The target is a DUF4178 domain-containing protein from Bacteroidota.

Target sequence: MKVVKDGNININLIVEGEGLGELKFGLQREDVTSLLGEPDEKESFSYTESEEDETESWHFDELELSLGFDKEDDWRLVTIAITSADYQFLDFTPIGLSKEEFKSKLKDKGVDDLGFDDLSSSENPSHELIFSDKLGMNFWFDEDSLSEVQWSPHFIDDDTVKWPELK

Starting nanobody, numbered sequentially along the chain: QLQLVETGGGLVKPGGSLRLSCVVSGFTYRLPNMAWVRQAPGKELEWVSSIGSRRGRIYYEDSVKGRFTISTDNAKNTLYLQMSSLKPEDTAVYYCARMFLSSSGKFTLHWGQGTQVTVSS

Co-folded model of the target and the binder:
């Protein structure tokens, strides 16, 4: 998919550790607003009552895109999630693949560190996660169909995020 | 499987010490933002302490400051709570929790099964 609606920015390609096309990790909220406009919904979350560990999530309904900004990183973009089949990863479309097809695609690309979690419950049956720590990526499956890709920047060390270069 | 397993609870006399551990298995490149929460019998759940995964910022509830210490060991995927100078009011089930990015792009908490701490004469 091209970002022909709402702008002249290309956000078709999922790039590990860097972002979604021209939408790079490390952008501040104001930068993202300049690129994409206002989100359809903003949510704030903290699992404590302290405002010091706050996360803000932005949701763009038509783009099927969610962005996470952490207060600990001066409100910079640190999480991207997508659910649309309009986005490409490497040379294929991940959304919609079965677990078998997806693992085959990644094996063909030399990715060998896949982990698996089954998060199915009576309320949400057939809800599974394949993840890669090396890629820094999560791949969610519902009813054996890839339904969401989430990713974050790489780290130089335990305390230091490897921010991509911004232009 | 994504799991949080707490251990280290038990019966201890006032003034004593315990060390709680929480082993995280399943997804993590590194430990996410983590917390300890507790629930005393008949009481609401109370936040105790948290530690940030990136910059390691540490927060404590006022009633435990100076007595409890939160820490992590990323090599073991383990969160700790060192409790000292324990008081009867510290009696509770203690849970570790992690912030989790669920499907649908929503942040949520995932809690372990809990470990009982009882401070009694």

All structures and outcomes described here are computational predictions, not experimental measurements.

The first step changes the binder from G to N at position 26, S to Y at 104, G to A at 105 and K to G at 106. Computed binding is essentially unchanged, and the starting design remains the parent, the design on which the next step builds. In CDR3, Y104 gains packing against target T83, while G106 gives up a salt bridge to target E43. The binder also shifts and exchanges other contacts, so gains and losses may cancel.

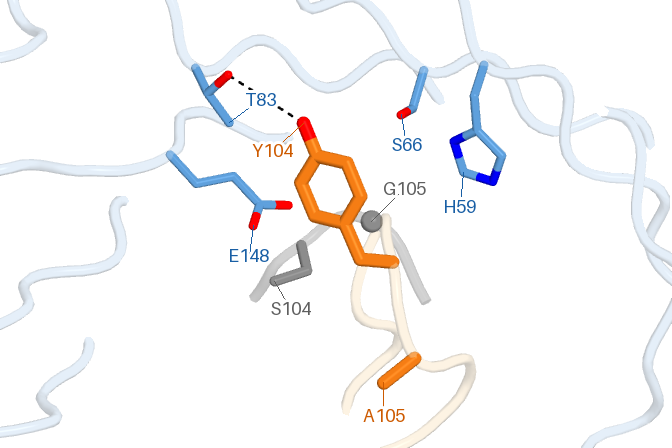
S to Y at position 104 and G to A at 105 near target H59, S66, T83 and E148, with old side chains gray, new ones orange and target residues blue. These views use one predicted model apiece and draw its polar contacts as dashes; some don't hold up in repeat predictions, and the text doesn't count them.

Step 2 replaces S with R at position 102 in CDR3, and the variant outperforms the parent in silico. S102 offers only a backbone hydrogen bond to target Q150. The arginine forms salt bridges with target D142 and E148, hydrogen-bonds to H127 and S147, and lies against W140. Its long, positively charged side chain appears well suited to this mix of acidic and aromatic residues. As the pose adjusts, binder L101 takes over the bond to Q150. This variant becomes the parent.

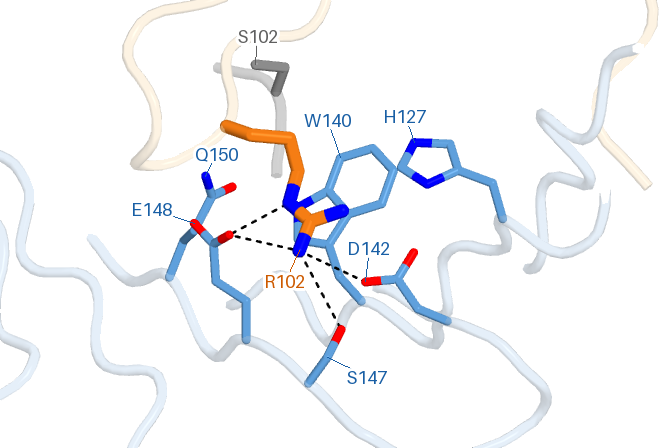
S to R at position 102, with target H127, W140, D142, S147, E148 and Q150.

Step 3 combines Y to I at position 29, R to P at 102, S to D at 103 and G to L at 105. Computed binding goes down sharply. In the parent, R102 holds its polar network, S103 hydrogen-bonds to target H59 and E148, and the Y29 backbone bonds to target D133. The variant cannot be placed reliably. Proline lacks the reach and charge of arginine, a plausible cause, though no replacement is isolated here.

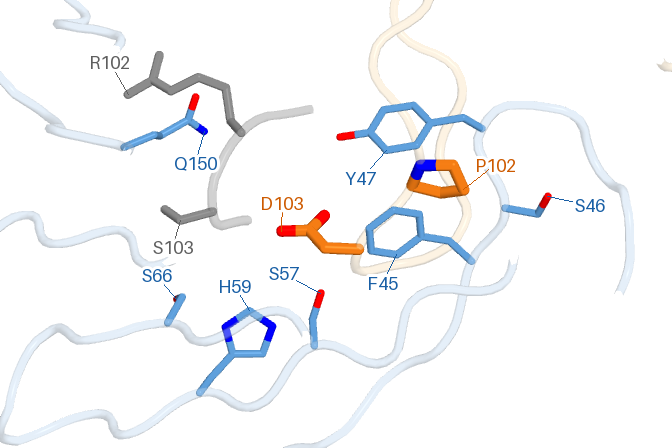
R to P at position 102 and S to D at 103, with the variant laid onto the parent's pose near target F45, Y47, H59 and Q150.

In step 4, Y to I at position 29, R to G at 30, I to T at 58 and S to G at 103 give a poorer predicted binder. CDR1 loses both the Y29 backbone bond to target D133 and the R30 salt bridge to target D158. G103 still bonds to target E148 through its backbone but lacks the serine's side-chain bond, and position 58 makes no lasting contact either way. The lost polar contacts may together outweigh small gains elsewhere.

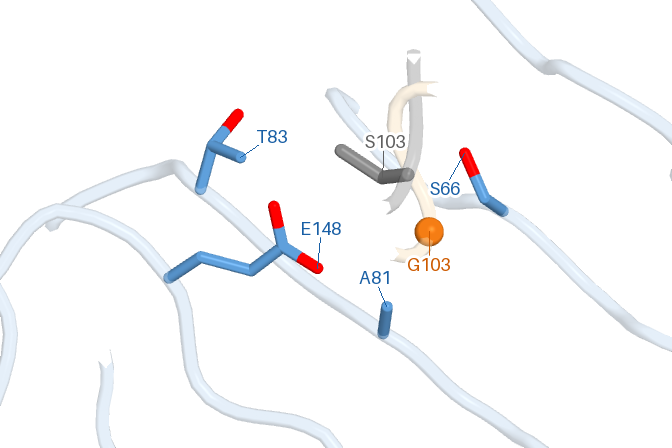
S to G at position 103, with target S66, A81, T83 and E148.

Step 5 introduces R to H at position 30, G to Y at 52, R to K at 57 and I to V at 58. The variant matches the parent in silico and is not kept. In CDR2, Y52 adds packing against target Y47 and T48, while K57 preserves the charge pairing with target E52 and E72 and extends it to D53. These gains may be offset by the loss of salt bridges from binder R30 and R54.

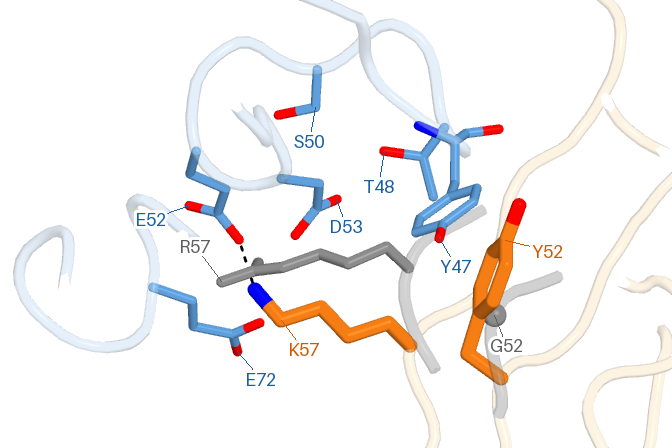
R to K at position 57 and G to Y at 52, with target Y47, T48, E52, D53 and E72.

With S to G at position 104 alone, in step 6, computed binding goes down. The serine only grazes target E43, and the glycine only grazes E43 and H59, so the contacts do not explain the decline.

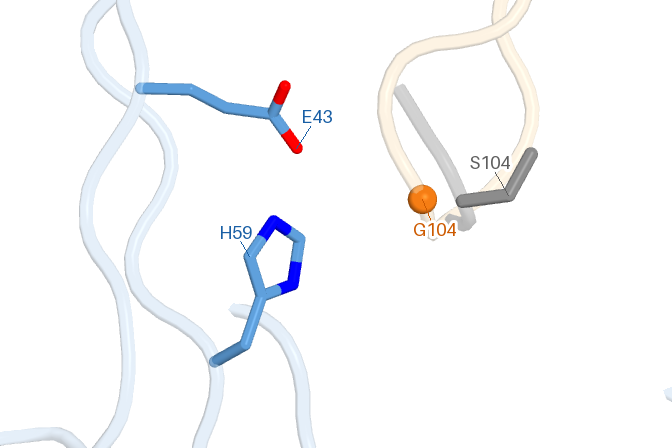
S to G at position 104, with target E43 and H59.

Step 7 makes the replacements I to N at position 51, I to Y at 58, R to H at 98 and F to I at 100. The result is a far poorer predicted binder, with no dependable placement on the target. In the parent, neither CDR2 isoleucine holds a contact, whereas R98 pairs with target D117 and F100 rests on target L119, L129 and W140. Losing these CDR3 contacts could matter, as could disturbing the nanobody's own fold.

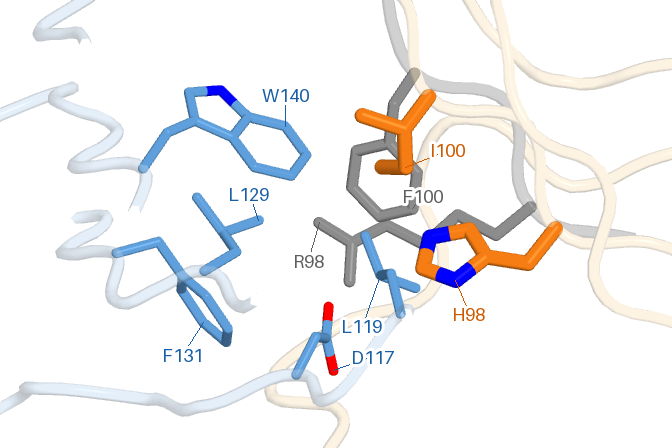
F to I at position 100 and R to H at 98, with target D117, L119, L129, F131 and W140.

Step 8, G to L at position 105, underperforms in silico. The CDR3 glycine makes only marginal contact with target E43, and the leucine variant's pose is uncertain. The loop may lack room for a bulky side chain here.

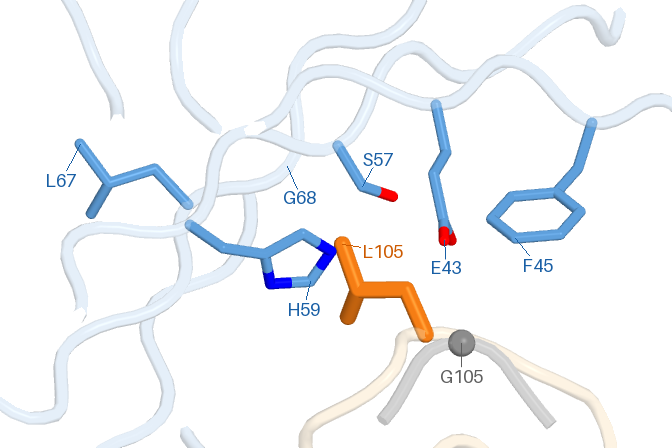
G to L at position 105, with target E43, F45, S57 and H59.

R to F at position 30, in step 9, leaves computed binding about level, and the parent stays. This CDR1 residue trades its salt bridge with target D158 for a backbone hydrogen bond to target D133, suggesting that the bridge is replaceable.

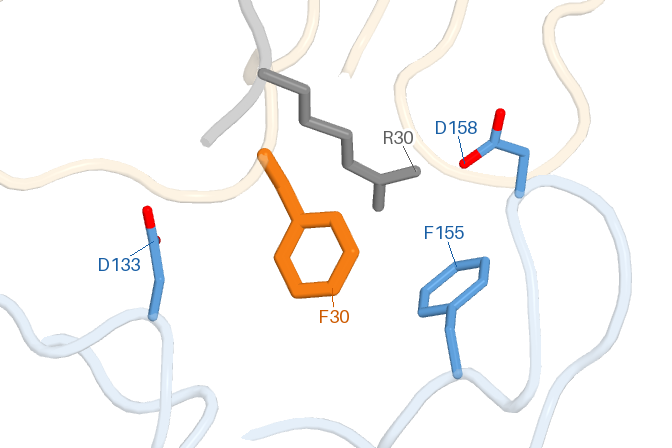
R to F at position 30, with target D133, F155 and D158.

Step 10 combines N to F at position 33, R to N at 57, L to S at 101 and R to Y at 102. It underperforms by a wide margin in silico, and no reliable complex emerges. In the parent, N33 and L101 lie against target Y47 and F45 respectively, R57 pairs with target E52 and E72, and R102 with target D142 and E148. Removing positive charge opposite both acidic patches probably contributes, although the altered packing may matter too.

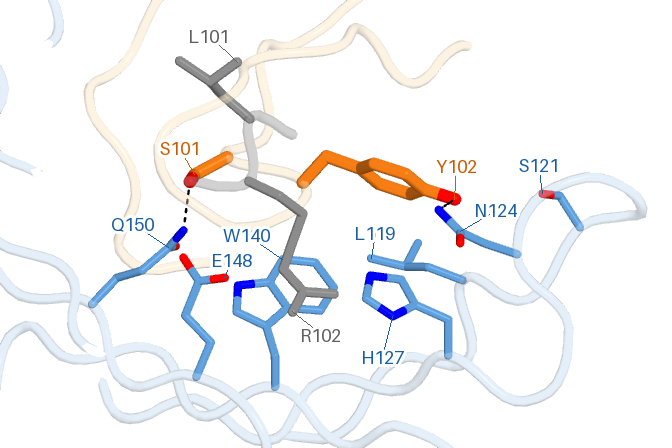
R to Y at position 102 and L to S at 101, with target H127, W140, E148 and Q150.

In step 11, T to H at position 28 yields a comparable predicted binder and is not carried forward. A faint contact between this CDR1 residue and target D133 becomes a backbone hydrogen bond, while the histidine ring itself appears to add little.

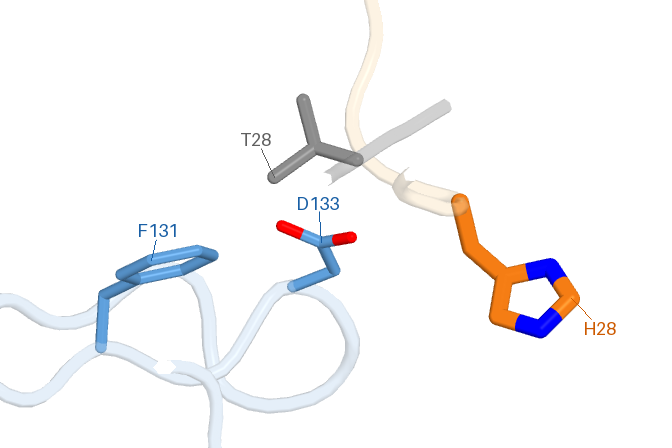
T to H at position 28, with target F131 and D133.

Step 12 changes P to K at position 32, and computed binding goes up. Neither residue contacts the target steadily, although binder R54 gains packing against target V78. The local contacts therefore give no direct explanation. Lysine may help through long-range attraction to the acidic target, or removing proline may relax CDR1. The new parent carries K32 along with R102.

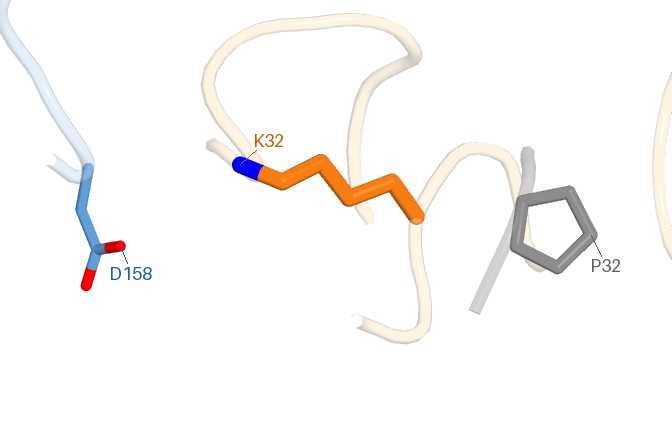
P to K at position 32, with target D158.

Step 13 repeats G to L at position 105 on this parent and gives a much poorer predicted binder. Where glycine only brushes target E43, leucine packs against target S57. Although some contacts form elsewhere, binder L2 loses its hold on target F116 and D117, and R30 parts from target D158. Together with step 8, this suggests that accommodating leucine costs more than its packing returns.

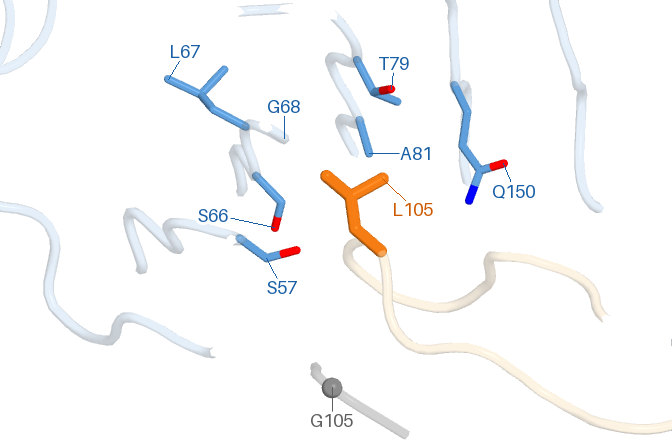
G to L at position 105, with the old binder laid onto the new pose near target S57, S66, T79, A81 and Q150.

After F to P at position 107, in step 14, computed binding goes down. The CDR3 phenylalanine sits against target F45 and Y47, whereas proline makes no persistent contact. Nearby binder residues T108 and H110 also lose contacts. The target's aromatic patch seems to favor a large ring, and proline may additionally distort the loop.

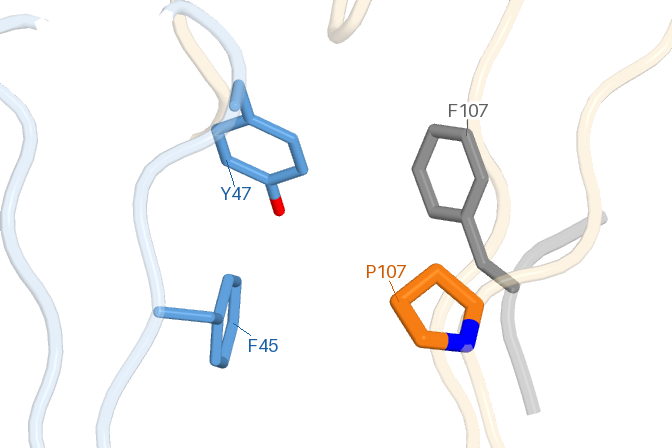
F to P at position 107, with target F45 and Y47.

Step 15, L to P at position 101, underperforms severely in silico. The leucine packs against target F45 and Y47 and bonds through its backbone to target Q150, while the proline variant has no trustworthy pose. Proline shortens the hydrophobic reach, removes the backbone amide hydrogen and restricts CDR3, any of which could account for the loss.

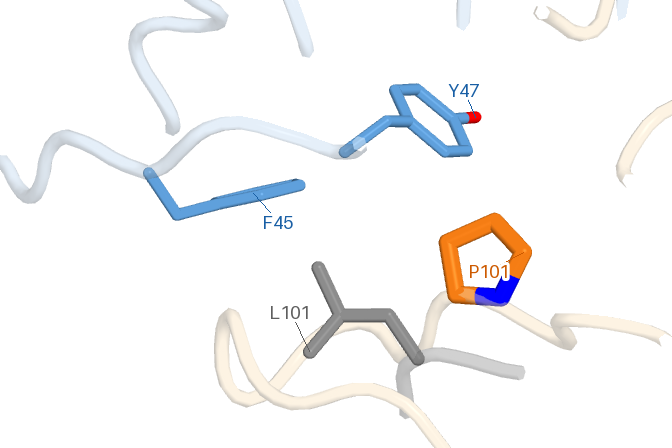
L to P at position 101, with target F45 and Y47.

Step 16 brings together F to E at position 100, S to D at 103, S to G at 104 and K to R at 106. This is a better predicted binder, and it becomes the parent. The pose shifts: K106 only skims target N124 and H127, but R106 forms a salt bridge with target E41 and both packs against and hydrogen-bonds to H59. G104 gains backbone bonds to target S66 and E148, D103 keeps a backbone bond to E148, and E100 gives up the packing on target L119, L129 and W140. R106 is a plausible contributor but is not tested alone. Since G104 by itself underperforms in step 6, its effect may depend on its neighbors or be outweighed by them.

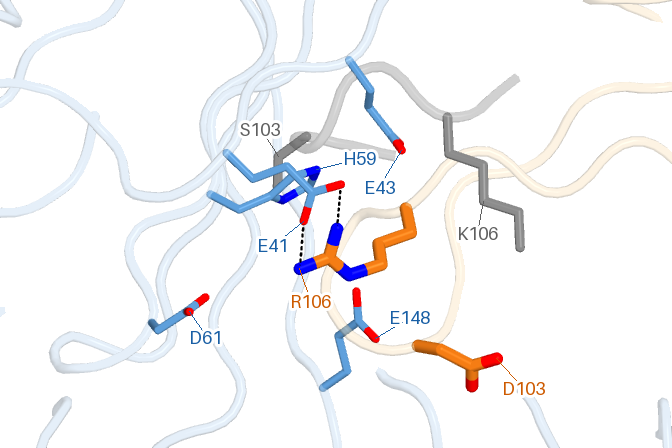
S to D at position 103 and K to R at 106, with the old binder laid onto the new pose near target E41, E43, H59, D61 and E148.

Step 17 makes the replacements R to H at position 54, R to Q at 102, D to L at 103 and F to Y at 107. Computed binding goes down steeply. H54 retains packing on target V78 and F155 but trades a salt bridge with D73 for a hydrogen bond to D70. Q102 leaves target H127, where L103 now packs. Y107 keeps contact with target F45 and T55 but loses E43, S44 and S57. The reduced positive charge and narrower contact at 107 are possible causes that cannot be separated.

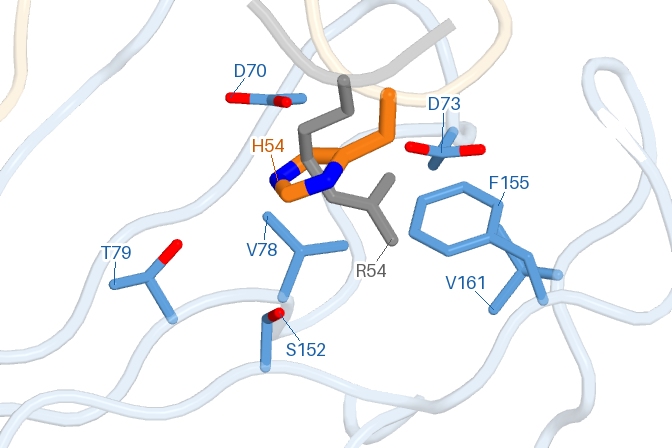
R to H at position 54, with target D70, D73, V78 and F155.

The best design is the product of step 16, carrying K32, E100, R102, D103, G104 and R106. It far outperforms the starting nanobody in silico, and its interface is modelled with moderate confidence.

Final sequence: QLQLVETGGGLVKPGGSLRLSCVVSGFTYRLKNMAWVRQAPGKELEWVSSIGSRRGRIYYEDSVKGRFTISTDNAKNTLYLQMSSLKPEDTAVYYCARMELRDGGRFTLHWGQGTQVTVSS

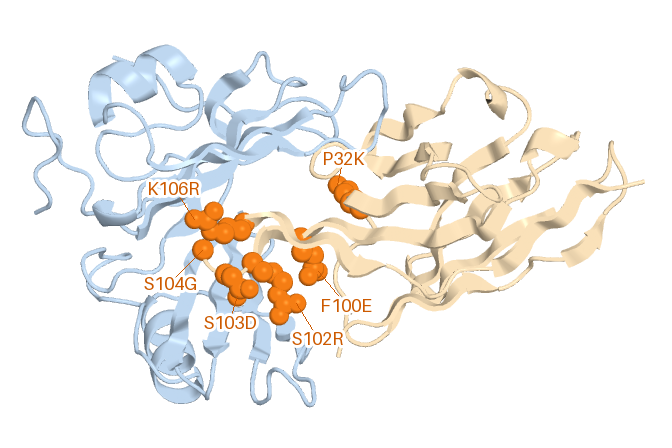
The whole final complex, with the target pale blue, the binder pale orange and side chains that differ from the start as orange spheres.

The predictions favor a binder that meets this acidic target with well-placed positive charge. Arginine at position 102 and lysine at 32 each help as single replacements, though K32 makes no steady contact and R102 retains only target H127 in the final pose. Binder R106 pairs with target E41, and R54, R55 and R57 engage the patch formed by target E72, D73 and D159. Not every charge is needed, since position 30 accepts phenylalanine in an earlier parent.

The predictions also favor phenylalanine at binder position 107 against target F45, leucine at 101 with its backbone bonded to target Q150, and a small residue at 105, where glycine lets the loop bond to target S57 and E148. An aromatic residue at 100 is dispensable in the final pose, and E100, D103, G104 and R106 are supported only as a set. The clearest things to avoid are proline at 101 or 107 and leucine at 105. Replacing R102 also accompanies a large predicted loss each time, though always alongside other replacements.